Client: The target is the ASCH domain-containing protein from Candidatus Yanofskybacteria, and the binder is a nanobody. Each chain is numbered sequentially.
Target sequence: MKRLNFVDEALIPIILGKKRITIRKYREGSHDVTFAQILRAEFPCGLGLLIRVTNTPDKTPLKMLSQDTLERDGYANHEEALADLKNFYPYLTMESDVIAISFEPLGYSISFEDQPLIDARDVAFPAW
Starting nanobody: EVQLVESGGGLVQAGGSLRLSCVASGITFDDDALAWYRQPPGNERDWVATIDEDEIYYADSVKGRFTVSRDNAKNTLYLQMNSLEPEDTATYYCWDEESHIWGQGTLVTVSS

Modelled complex:
Amino acid sequence: MKRLNFVDEALIPIILGKKRITIRKYREGSHDVTFAQILRAEFPCGLGLLIRVTNTPDKTPLKMLSQDTLERDGYANHEEALADLKNFYPYLTMESDVIAISFEPLGYSISFEDQPLIDARDVAFPAW
Amino acid sequence: EVQLVESGGGLVQAGGSLRLSCVASGITFDDDALAWYRQPPGNERDWVATIDEDEIYYADSVKGRFTVSRDNAKNTLYLQMNSLEPEDTATYYCWDEESHIWGQGTLVTVSS
Repeated sequence: MKRLNFVDEALIPIILGKKRITIRKYREGSHDVTFAQILRAEFPCGLGLLIRVTNTPDKTPLKMLSQDTLERDGYANHEEALADLKNFYPYLTMESDVIAISFEPLGYSISFEDQPLIDARDVAFPAW
Repeated sequence: EVQLVESGGGLVQAGGSLRLSCVASGITFDDDALAWYRQPPGNERDWVATIDEDEIYYADSVKGRFTVSRDNAKNTLYLQMNSLEPEDTATYYCWDEESHIWGQGTLVTVSS
């Protein structure tokens, strides 16, 4: 099953329906998800959540994302989105291609996965 | 178990060169985007360079002096550091973007 990593802070907004989009840097072969695909959303706290993709994600320059898309991911504007994304992609610009994945949680998915023996710092960079 | 292990750090005089390596075990880098970061003493971790297939990016402070490369057959990421300056003194970490795994770091000290 394909996995998406999220920050722990995203867990509650996703469960409550307040976060239904995640924006990632586009990379061919990465985040290649399709409509209706079921994914495992993973959180550093050890929880997992099943989600279903609700759009047909397509690459788009960051500057071309709609205001609705930005607001659904919790950003007020493109500048705020860029600043947050640069925590994961320091070289990102407004012209960089991103992919917006729209999703819904499946309301029964709770799982734990044993973590490798790694320093807690080693899981520090999931995306919003 | 999954590990990234950096090596090649040490003490070098200003103007010198070092080559850092990062070897993965428990995973294969494949076509993952890979990065080098550094943490100067008493400072936050700073991005240095990223390699993603044919896309290579450098922080302005190292552009022209550092070269990132990879050898997938050896499951190894490299950082060639030339024209080293005292400001390059830091612990250098490798990072795998897809797995979100960090290495343990290797210390580079540049003396004047």
Every structure and outcome discussed here is computed, not measured in a laboratory.

Client: The first variant puts glycine in place of Thr50 and serine in place of Asp52, both in CDR2. How does it fare?

Consultant: Predicted affinity decreases, so the starting design stays the current lead. There, Thr50 rests against the target's Tyr91, while Asp52 forms salt bridges with the target's Lys25 and Arg27. The variant has no reliably modelled pose. Glycine has no side chain to offer Tyr91, which may be part of the cost, but the two changes can't be separated.

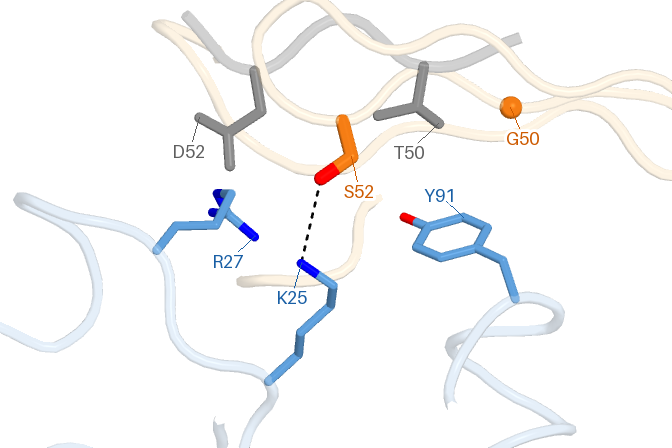
Glycine in place of Thr50 and serine in place of Asp52, near the target's Lys25, Arg27 and Tyr91; old side chains are gray, new ones orange and target residues blue. These views use one predicted model apiece and draw its polar contacts as dashes; the discussion ignores those that don't recur across predictions.

Client: Next, tyrosine in place of Asp31 in CDR1, with asparagine in place of Asp52.

Consultant: This pair is predicted to be beneficial, and both changes are carried forward. The backbone at 31 keeps its hydrogen bond to the target's Arg27, while the Tyr31 side chain adds contacts and hydrogen bonds to the backbone of Gly29 and Ser30. Asn52 still lies against Arg27 but loses the salt bridges. Tyrosine's larger, polar ring probably helps at 31, though the gain belongs to the pair.

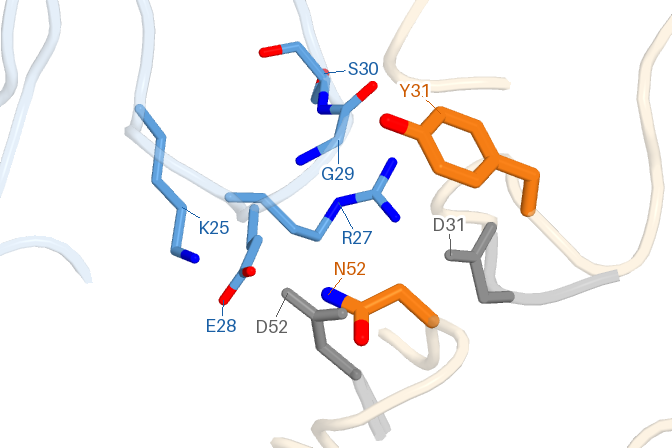
Tyrosine in place of Asp31 and asparagine in place of Asp52, with the target's Lys25, Arg27, Glu28, Gly29 and Ser30.

Client: What about glutamate in place of Tyr31, together with leucine in place of Tyr57 in CDR2?

Consultant: Predicted affinity decreases sharply, and the current lead is unchanged. Tyr31 supplies the contacts just described, and Tyr57 packs against the target's Tyr91. No trustworthy pose emerges for the variant. Leucine is greasy but lacks an aromatic ring to set against Tyr91, a possible reason; glutamate's share is unknown.

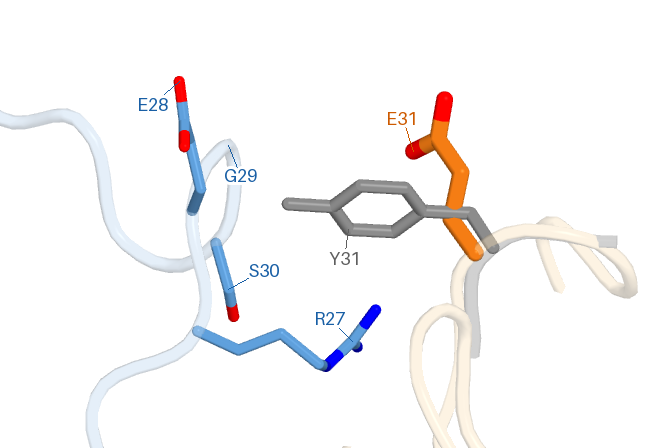
Glutamate in place of Tyr31, laid onto the earlier design's pose, with the target's Arg27, Glu28, Gly29 and Ser30.

Client: Now a single change in CDR3: threonine in place of Ser99.

Consultant: It is predicted to be beneficial, and Thr99 joins the current lead. The contacts don't say why. Ser99 only grazes the target's Asn5 and Pro44; Thr99 grazes Asn5 alone, and Tyr31 loses its contact with Gly29.

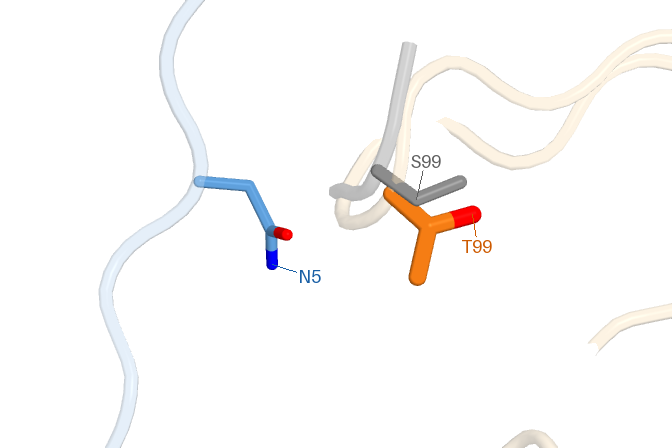
Threonine in place of Ser99, beside the target's Asn5.

Client: And asparagine in place of Glu98, also in CDR3?

Consultant: This one is predicted to be deleterious, so Glu98 stays. In the current lead, both the backbone and the side chain of Glu98 hydrogen-bond to the target's Asn5. Asn98 keeps only a faint contact there. Its shorter, uncharged side chain is probably a poorer partner.

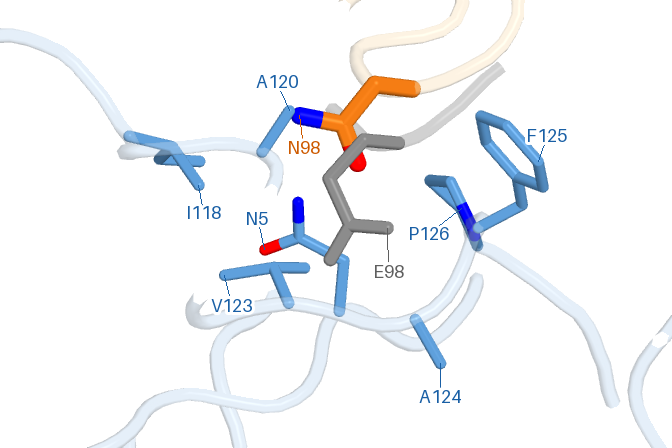
Asparagine in place of Glu98, with the target's Asn5, Ile118, Ala120, Val123, Ala124, Phe125 and Pro126.

Client: Consider phenylalanine in place of Trp95 and aspartate in place of Glu97, both in CDR3.

Consultant: Predicted affinity falls a long way, and neither change is kept. Trp95 packs against the target's Phe88; Glu97 touches Tyr89 and hydrogen-bonds to Tyr91. The variant's pose can't be relied on. Each replacement keeps the chemical character but is smaller, so lost reach is a plausible cause. Which one matters more is unresolved.

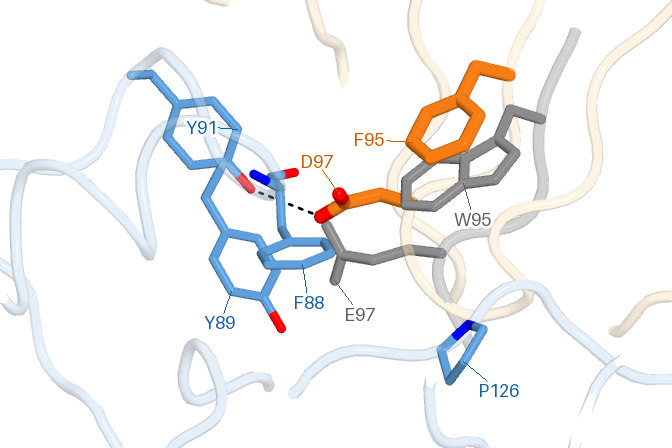
Phenylalanine in place of Trp95 and aspartate in place of Glu97, with the target's Phe88, Tyr89, Tyr91 and Pro126.

Client: How does arginine do in place of Thr99?

Consultant: Arginine here is predicted to be deleterious; Thr99 remains. The new side chain touches Asn5 as lightly as threonine did, and Trp95 loses its packing on the target's Phe88. A long, charged side chain that finds no partner may simply disturb its surroundings.

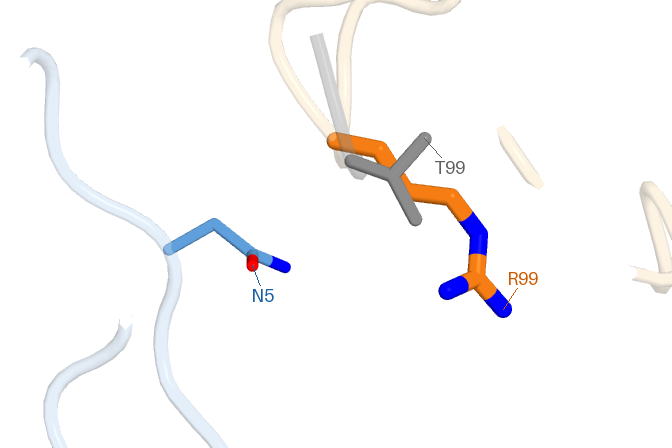
Arginine in place of Thr99, beside the target's Asn5.

Client: Then glutamine in place of Ala33 in CDR1, with alanine in place of Tyr57.

Consultant: The pair is predicted to be strongly deleterious, leaving the current lead as it was. Ala33 makes slight contact with the target's Arg27, and Tyr57 packs on Tyr91. The model offers no dependable pose for the replacements. Alanine removes the whole ring that met Tyr91, a likely contributor, but glutamine's effect isn't isolated.

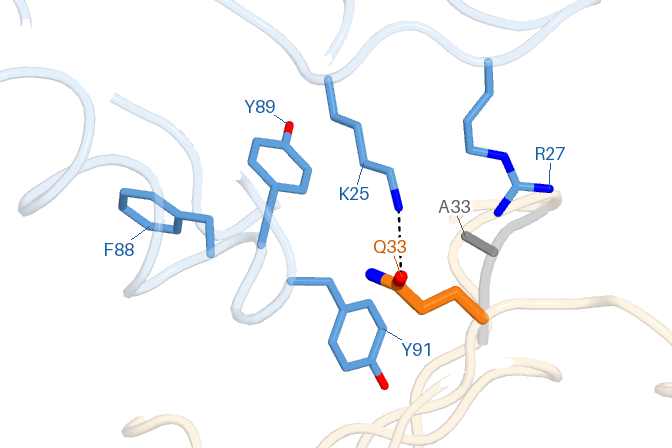
Glutamine in place of Ala33, with the target's Lys25, Arg27, Phe88, Tyr89 and Tyr91.

Client: What if leucine takes the place of Asn52 and tryptophan the place of Glu97?

Consultant: Again predicted affinity drops heavily, and both original residues stay. Asn52 lies against the target's Arg27, while Glu97 contacts Tyr89 and hydrogen-bonds to Tyr91. The new contacts can't be read with confidence. Tryptophan is much bulkier than glutamate and has no negative charge, which may be why it fits badly, though leucine could share the blame.

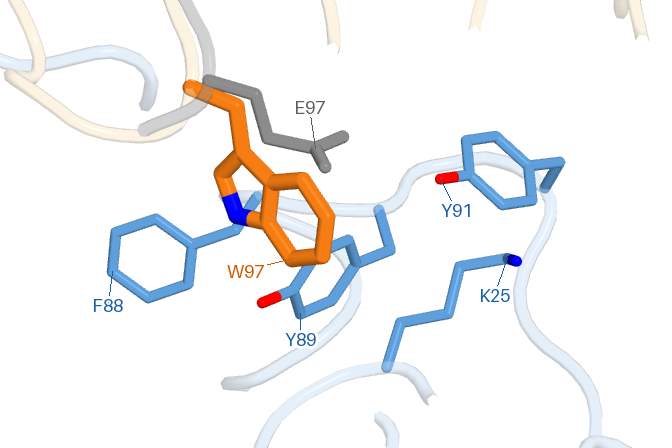
Tryptophan in place of Glu97, laid onto the earlier design's pose, with the target's Lys25, Phe88, Tyr89 and Tyr91.

Client: The next variant has phenylalanine in place of Tyr57 and lysine in place of Glu98.

Consultant: It is predicted to be strongly deleterious, and the current lead stands. Tyr57 packs on the target's Tyr91, and Glu98 hydrogen-bonds to Asn5 through backbone and side chain. The variant's pose is too uncertain to interpret. Phenylalanine loses only a hydroxyl, whereas lysine reverses a charge, so lysine is the more drastic change; the prediction doesn't divide the cost.

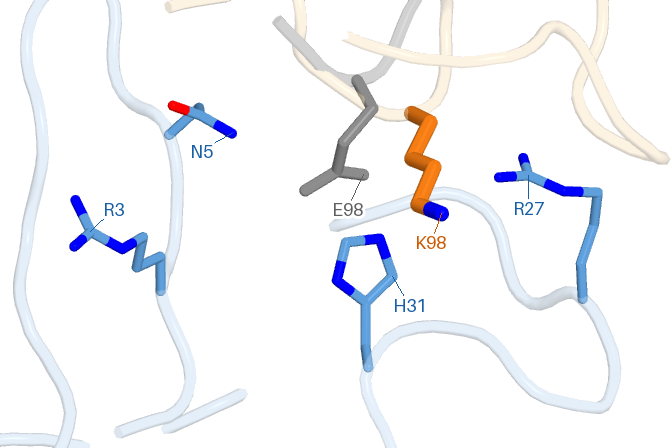
Lysine in place of Glu98, with the target's Arg3, Asn5, Arg27 and His31.

Client: Try phenylalanine in place of His100 in CDR3.

Consultant: Predicted affinity increases, and Phe100 enters the current lead. His100 already packs on the target's Phe6, Val7 and Phe88; Phe100 keeps all three and adds Asn5. A less polar ring probably suits this largely hydrophobic patch better.

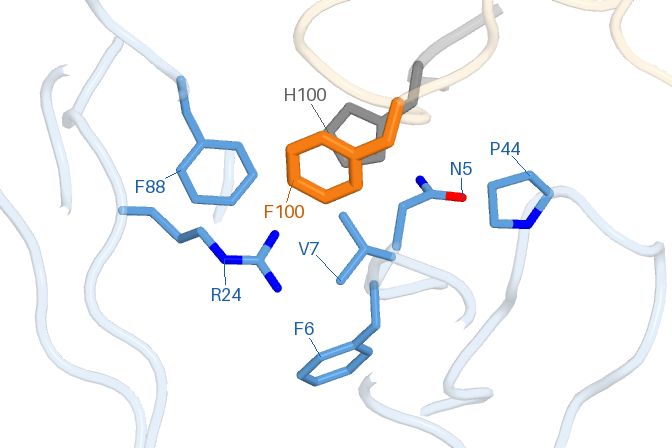
Phenylalanine in place of His100, with the target's Asn5, Phe6, Val7, Arg24, Pro44 and Phe88.

Client: Next come lysine in place of Tyr57 and isoleucine in place of Thr99.

Consultant: Together they are predicted to be strongly deleterious, and neither is adopted. Tyr57 packs on the target's Tyr91, and Thr99 now packs on Asn5. The variant yields no convincing pose. Lysine replaces an aromatic ring with a flexible charged chain, a plausible loss beside Tyr91, but isoleucine may also contribute.

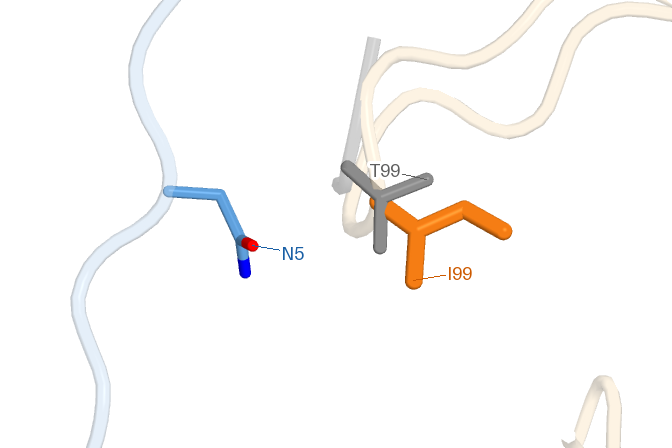
Isoleucine in place of Thr99, laid onto the earlier design's pose, beside the target's Asn5.

Client: How about phenylalanine in place of Tyr31 with alanine in place of Asn52?

Consultant: The combination is predicted to be beneficial, and both changes are carried forward. Position 31 gives up its backbone hydrogen bond to the target's Arg27, and Phe31 has no lasting contact. Ala52 still packs on Arg27. Meanwhile, the binder's Glu55 and Glu97 gain salt bridges with Arg27. Perhaps the smaller alanine leaves Arg27 freer to meet them, but the gain can't be assigned to either change.

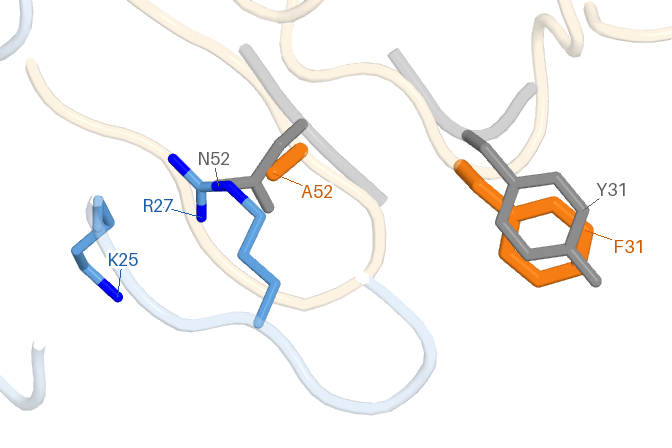
Phenylalanine in place of Tyr31 and alanine in place of Asn52, near the target's Lys25 and Arg27.

Client: Asparagine in place of Glu98 returns, this time with histidine in place of Thr99.

Consultant: Predicted affinity decreases, so Glu98 and Thr99 stay. Asn98 keeps the backbone hydrogen bond to the target's Asn5, but His99 touches Asn5 and Pro44 only lightly, where Thr99 packed on Asn5. Trp95 also loses Phe88. Glu1 moves away from the like-charged Glu113 on the target, without rescuing the variant. Asparagine alone was also unfavorable at 98, so it may contribute here.

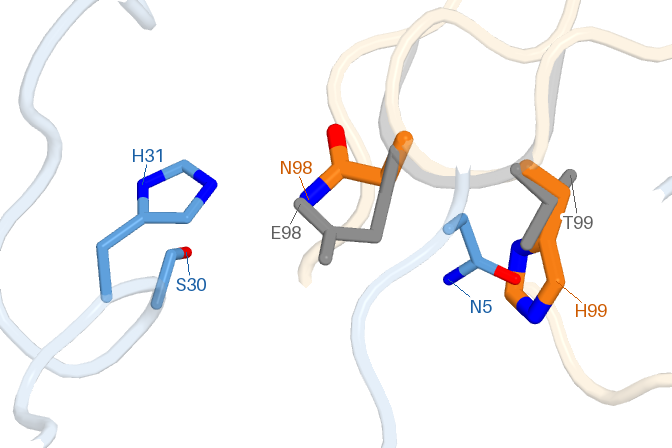
Asparagine in place of Glu98 and histidine in place of Thr99, with the target's Asn5, Ser30 and His31.

Client: What does leucine do in place of Trp95?

Consultant: It is predicted to be deleterious, and Trp95 is retained. Tryptophan packs on the target's Phe88; leucine holds no steady contact. Nearby, Ala33 gains contact with Arg27 as Ala52 loses it, and Glu97 shifts its packing from Tyr89 to Tyr91. Leucine's smaller, non-aromatic side chain probably can't replace the broad ring.

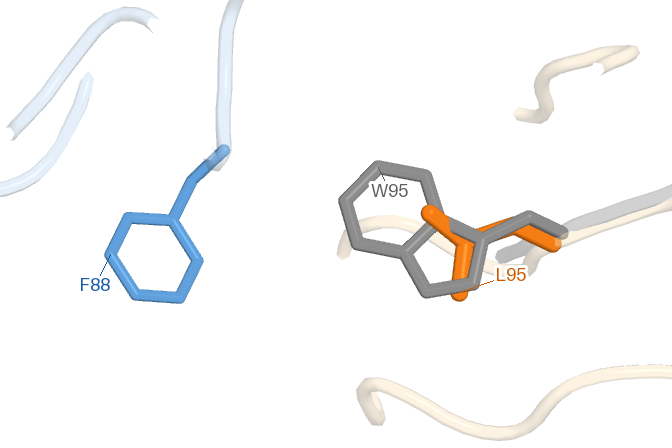
Leucine in place of Trp95, beside the target's Phe88.

Client: Now phenylalanine in place of Tyr57, paired with proline in place of Glu98.

Consultant: A large drop in predicted affinity follows, and the current lead holds. Phe57 still packs on the target's Tyr91, but Pro98 loses the backbone hydrogen bond to Asn5. Glu55 also loses its salt bridges with Lys25 and Arg27, and Ala52 its contact with Arg27; a new hydrogen bond from Asp32 to Ser30 doesn't compensate. Proline's rigidity may disturb the loop, although phenylalanine's part remains open.

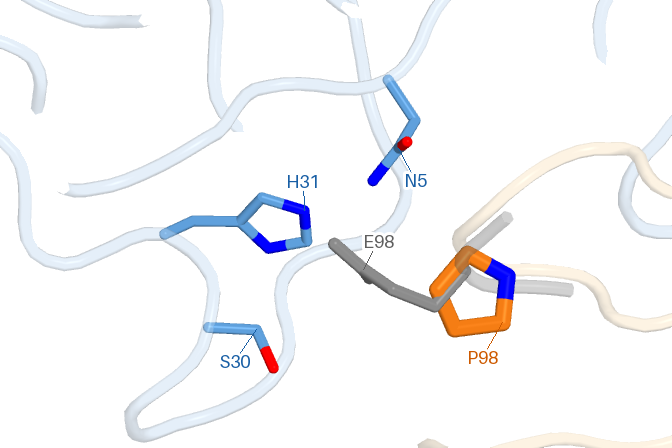
Proline in place of Glu98, with the target's Asn5, Ser30 and His31.

Client: And serine in place of Glu97, on its own?

Consultant: This single change is predicted to be strongly deleterious, so Glu97 stays. In the current lead it forms a salt bridge with the target's Arg27, packs on Tyr89 and hydrogen-bonds to Tyr91. No reliable pose is available for Ser97. Serine is short and uncharged, so it probably can't do the same work.

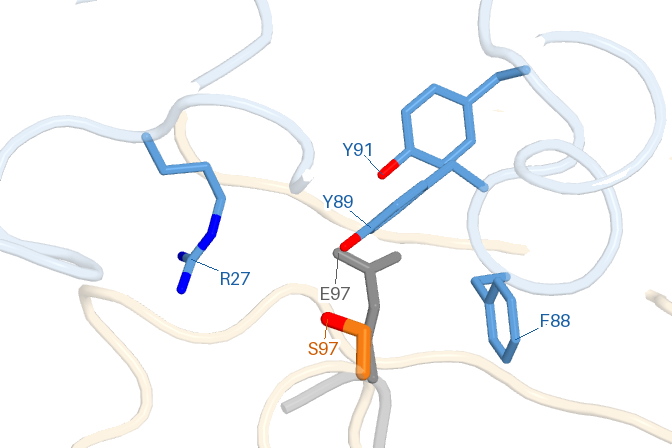
Serine in place of Glu97, with the target's Arg27, Phe88, Tyr89 and Tyr91.

Client: What of valine in place of Phe100?

Consultant: Predicted affinity decreases greatly, and Phe100 is kept. Phe100 packs on the target's Asn5, Phe6, Val7 and Phe88. Val100 retains Val7 and Phe88 and picks up Pro44, but loses Asn5 and Phe6. Valine is smaller and has no ring, so it likely fills the patch less well.

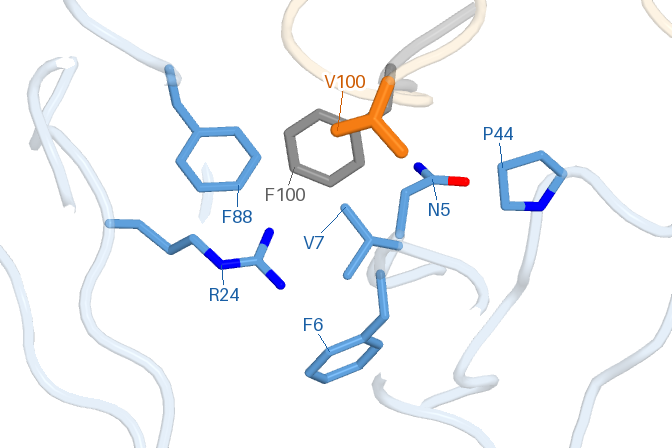
Valine in place of Phe100, with the target's Asn5, Phe6, Val7, Arg24, Pro44 and Phe88.

Client: Which design is best overall, and what does this target want from a binder?

Consultant: The best is the current lead, with phenylalanine at 31, alanine at 52, threonine at 99 and phenylalanine at 100. Its predicted affinity is far higher than the starting design's, though its modelled interface is only moderately certain.
Final nanobody: EVQLVESGGGLVQAGGSLRLSCVASGITFDFDALAWYRQPPGNERDWVATIAEDEIYYADSVKGRFTVSRDNAKNTLYLQMNSLEPEDTATYYCWDEETFIWGQGTLVTVSS

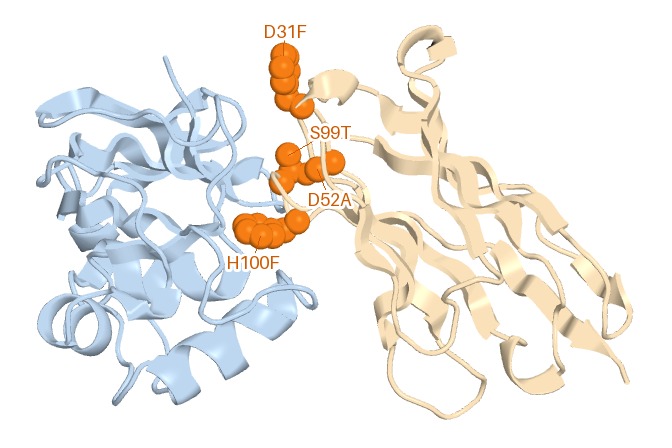
The whole final complex, with the target pale blue, the binder pale orange and the side chains that differ from the start shown as orange spheres.

The predictions favor a CDR3 that carries most of the interface. Position 100 wants a large, nonpolar aromatic for the patch around Phe6, Val7 and Phe88; histidine and valine both do less well. Position 95 wants tryptophan against Phe88, and leucine alone is worse. Position 97 wants glutamate, whose length and charge suit Arg27 and Tyr91: serine alone is very costly, and aspartate and tryptophan fail in pairs. Glutamate is also favored at 98, beside Asn5; avoid asparagine there and, with less certainty, lysine or proline. At 99, small threonine is preferred to serine for unclear reasons, while arginine is unfavorable.

In CDR2, keep Tyr57 against Tyr91. Every replacement tried accompanies a large predicted loss, but always alongside another change. Position 52 appears to accept a small, neutral residue such as alanine near Arg27, with Glu55 supplying charge, though that evidence also comes from pairs. In CDR1, an aromatic at 31 seems preferable to an acid, with the same caution.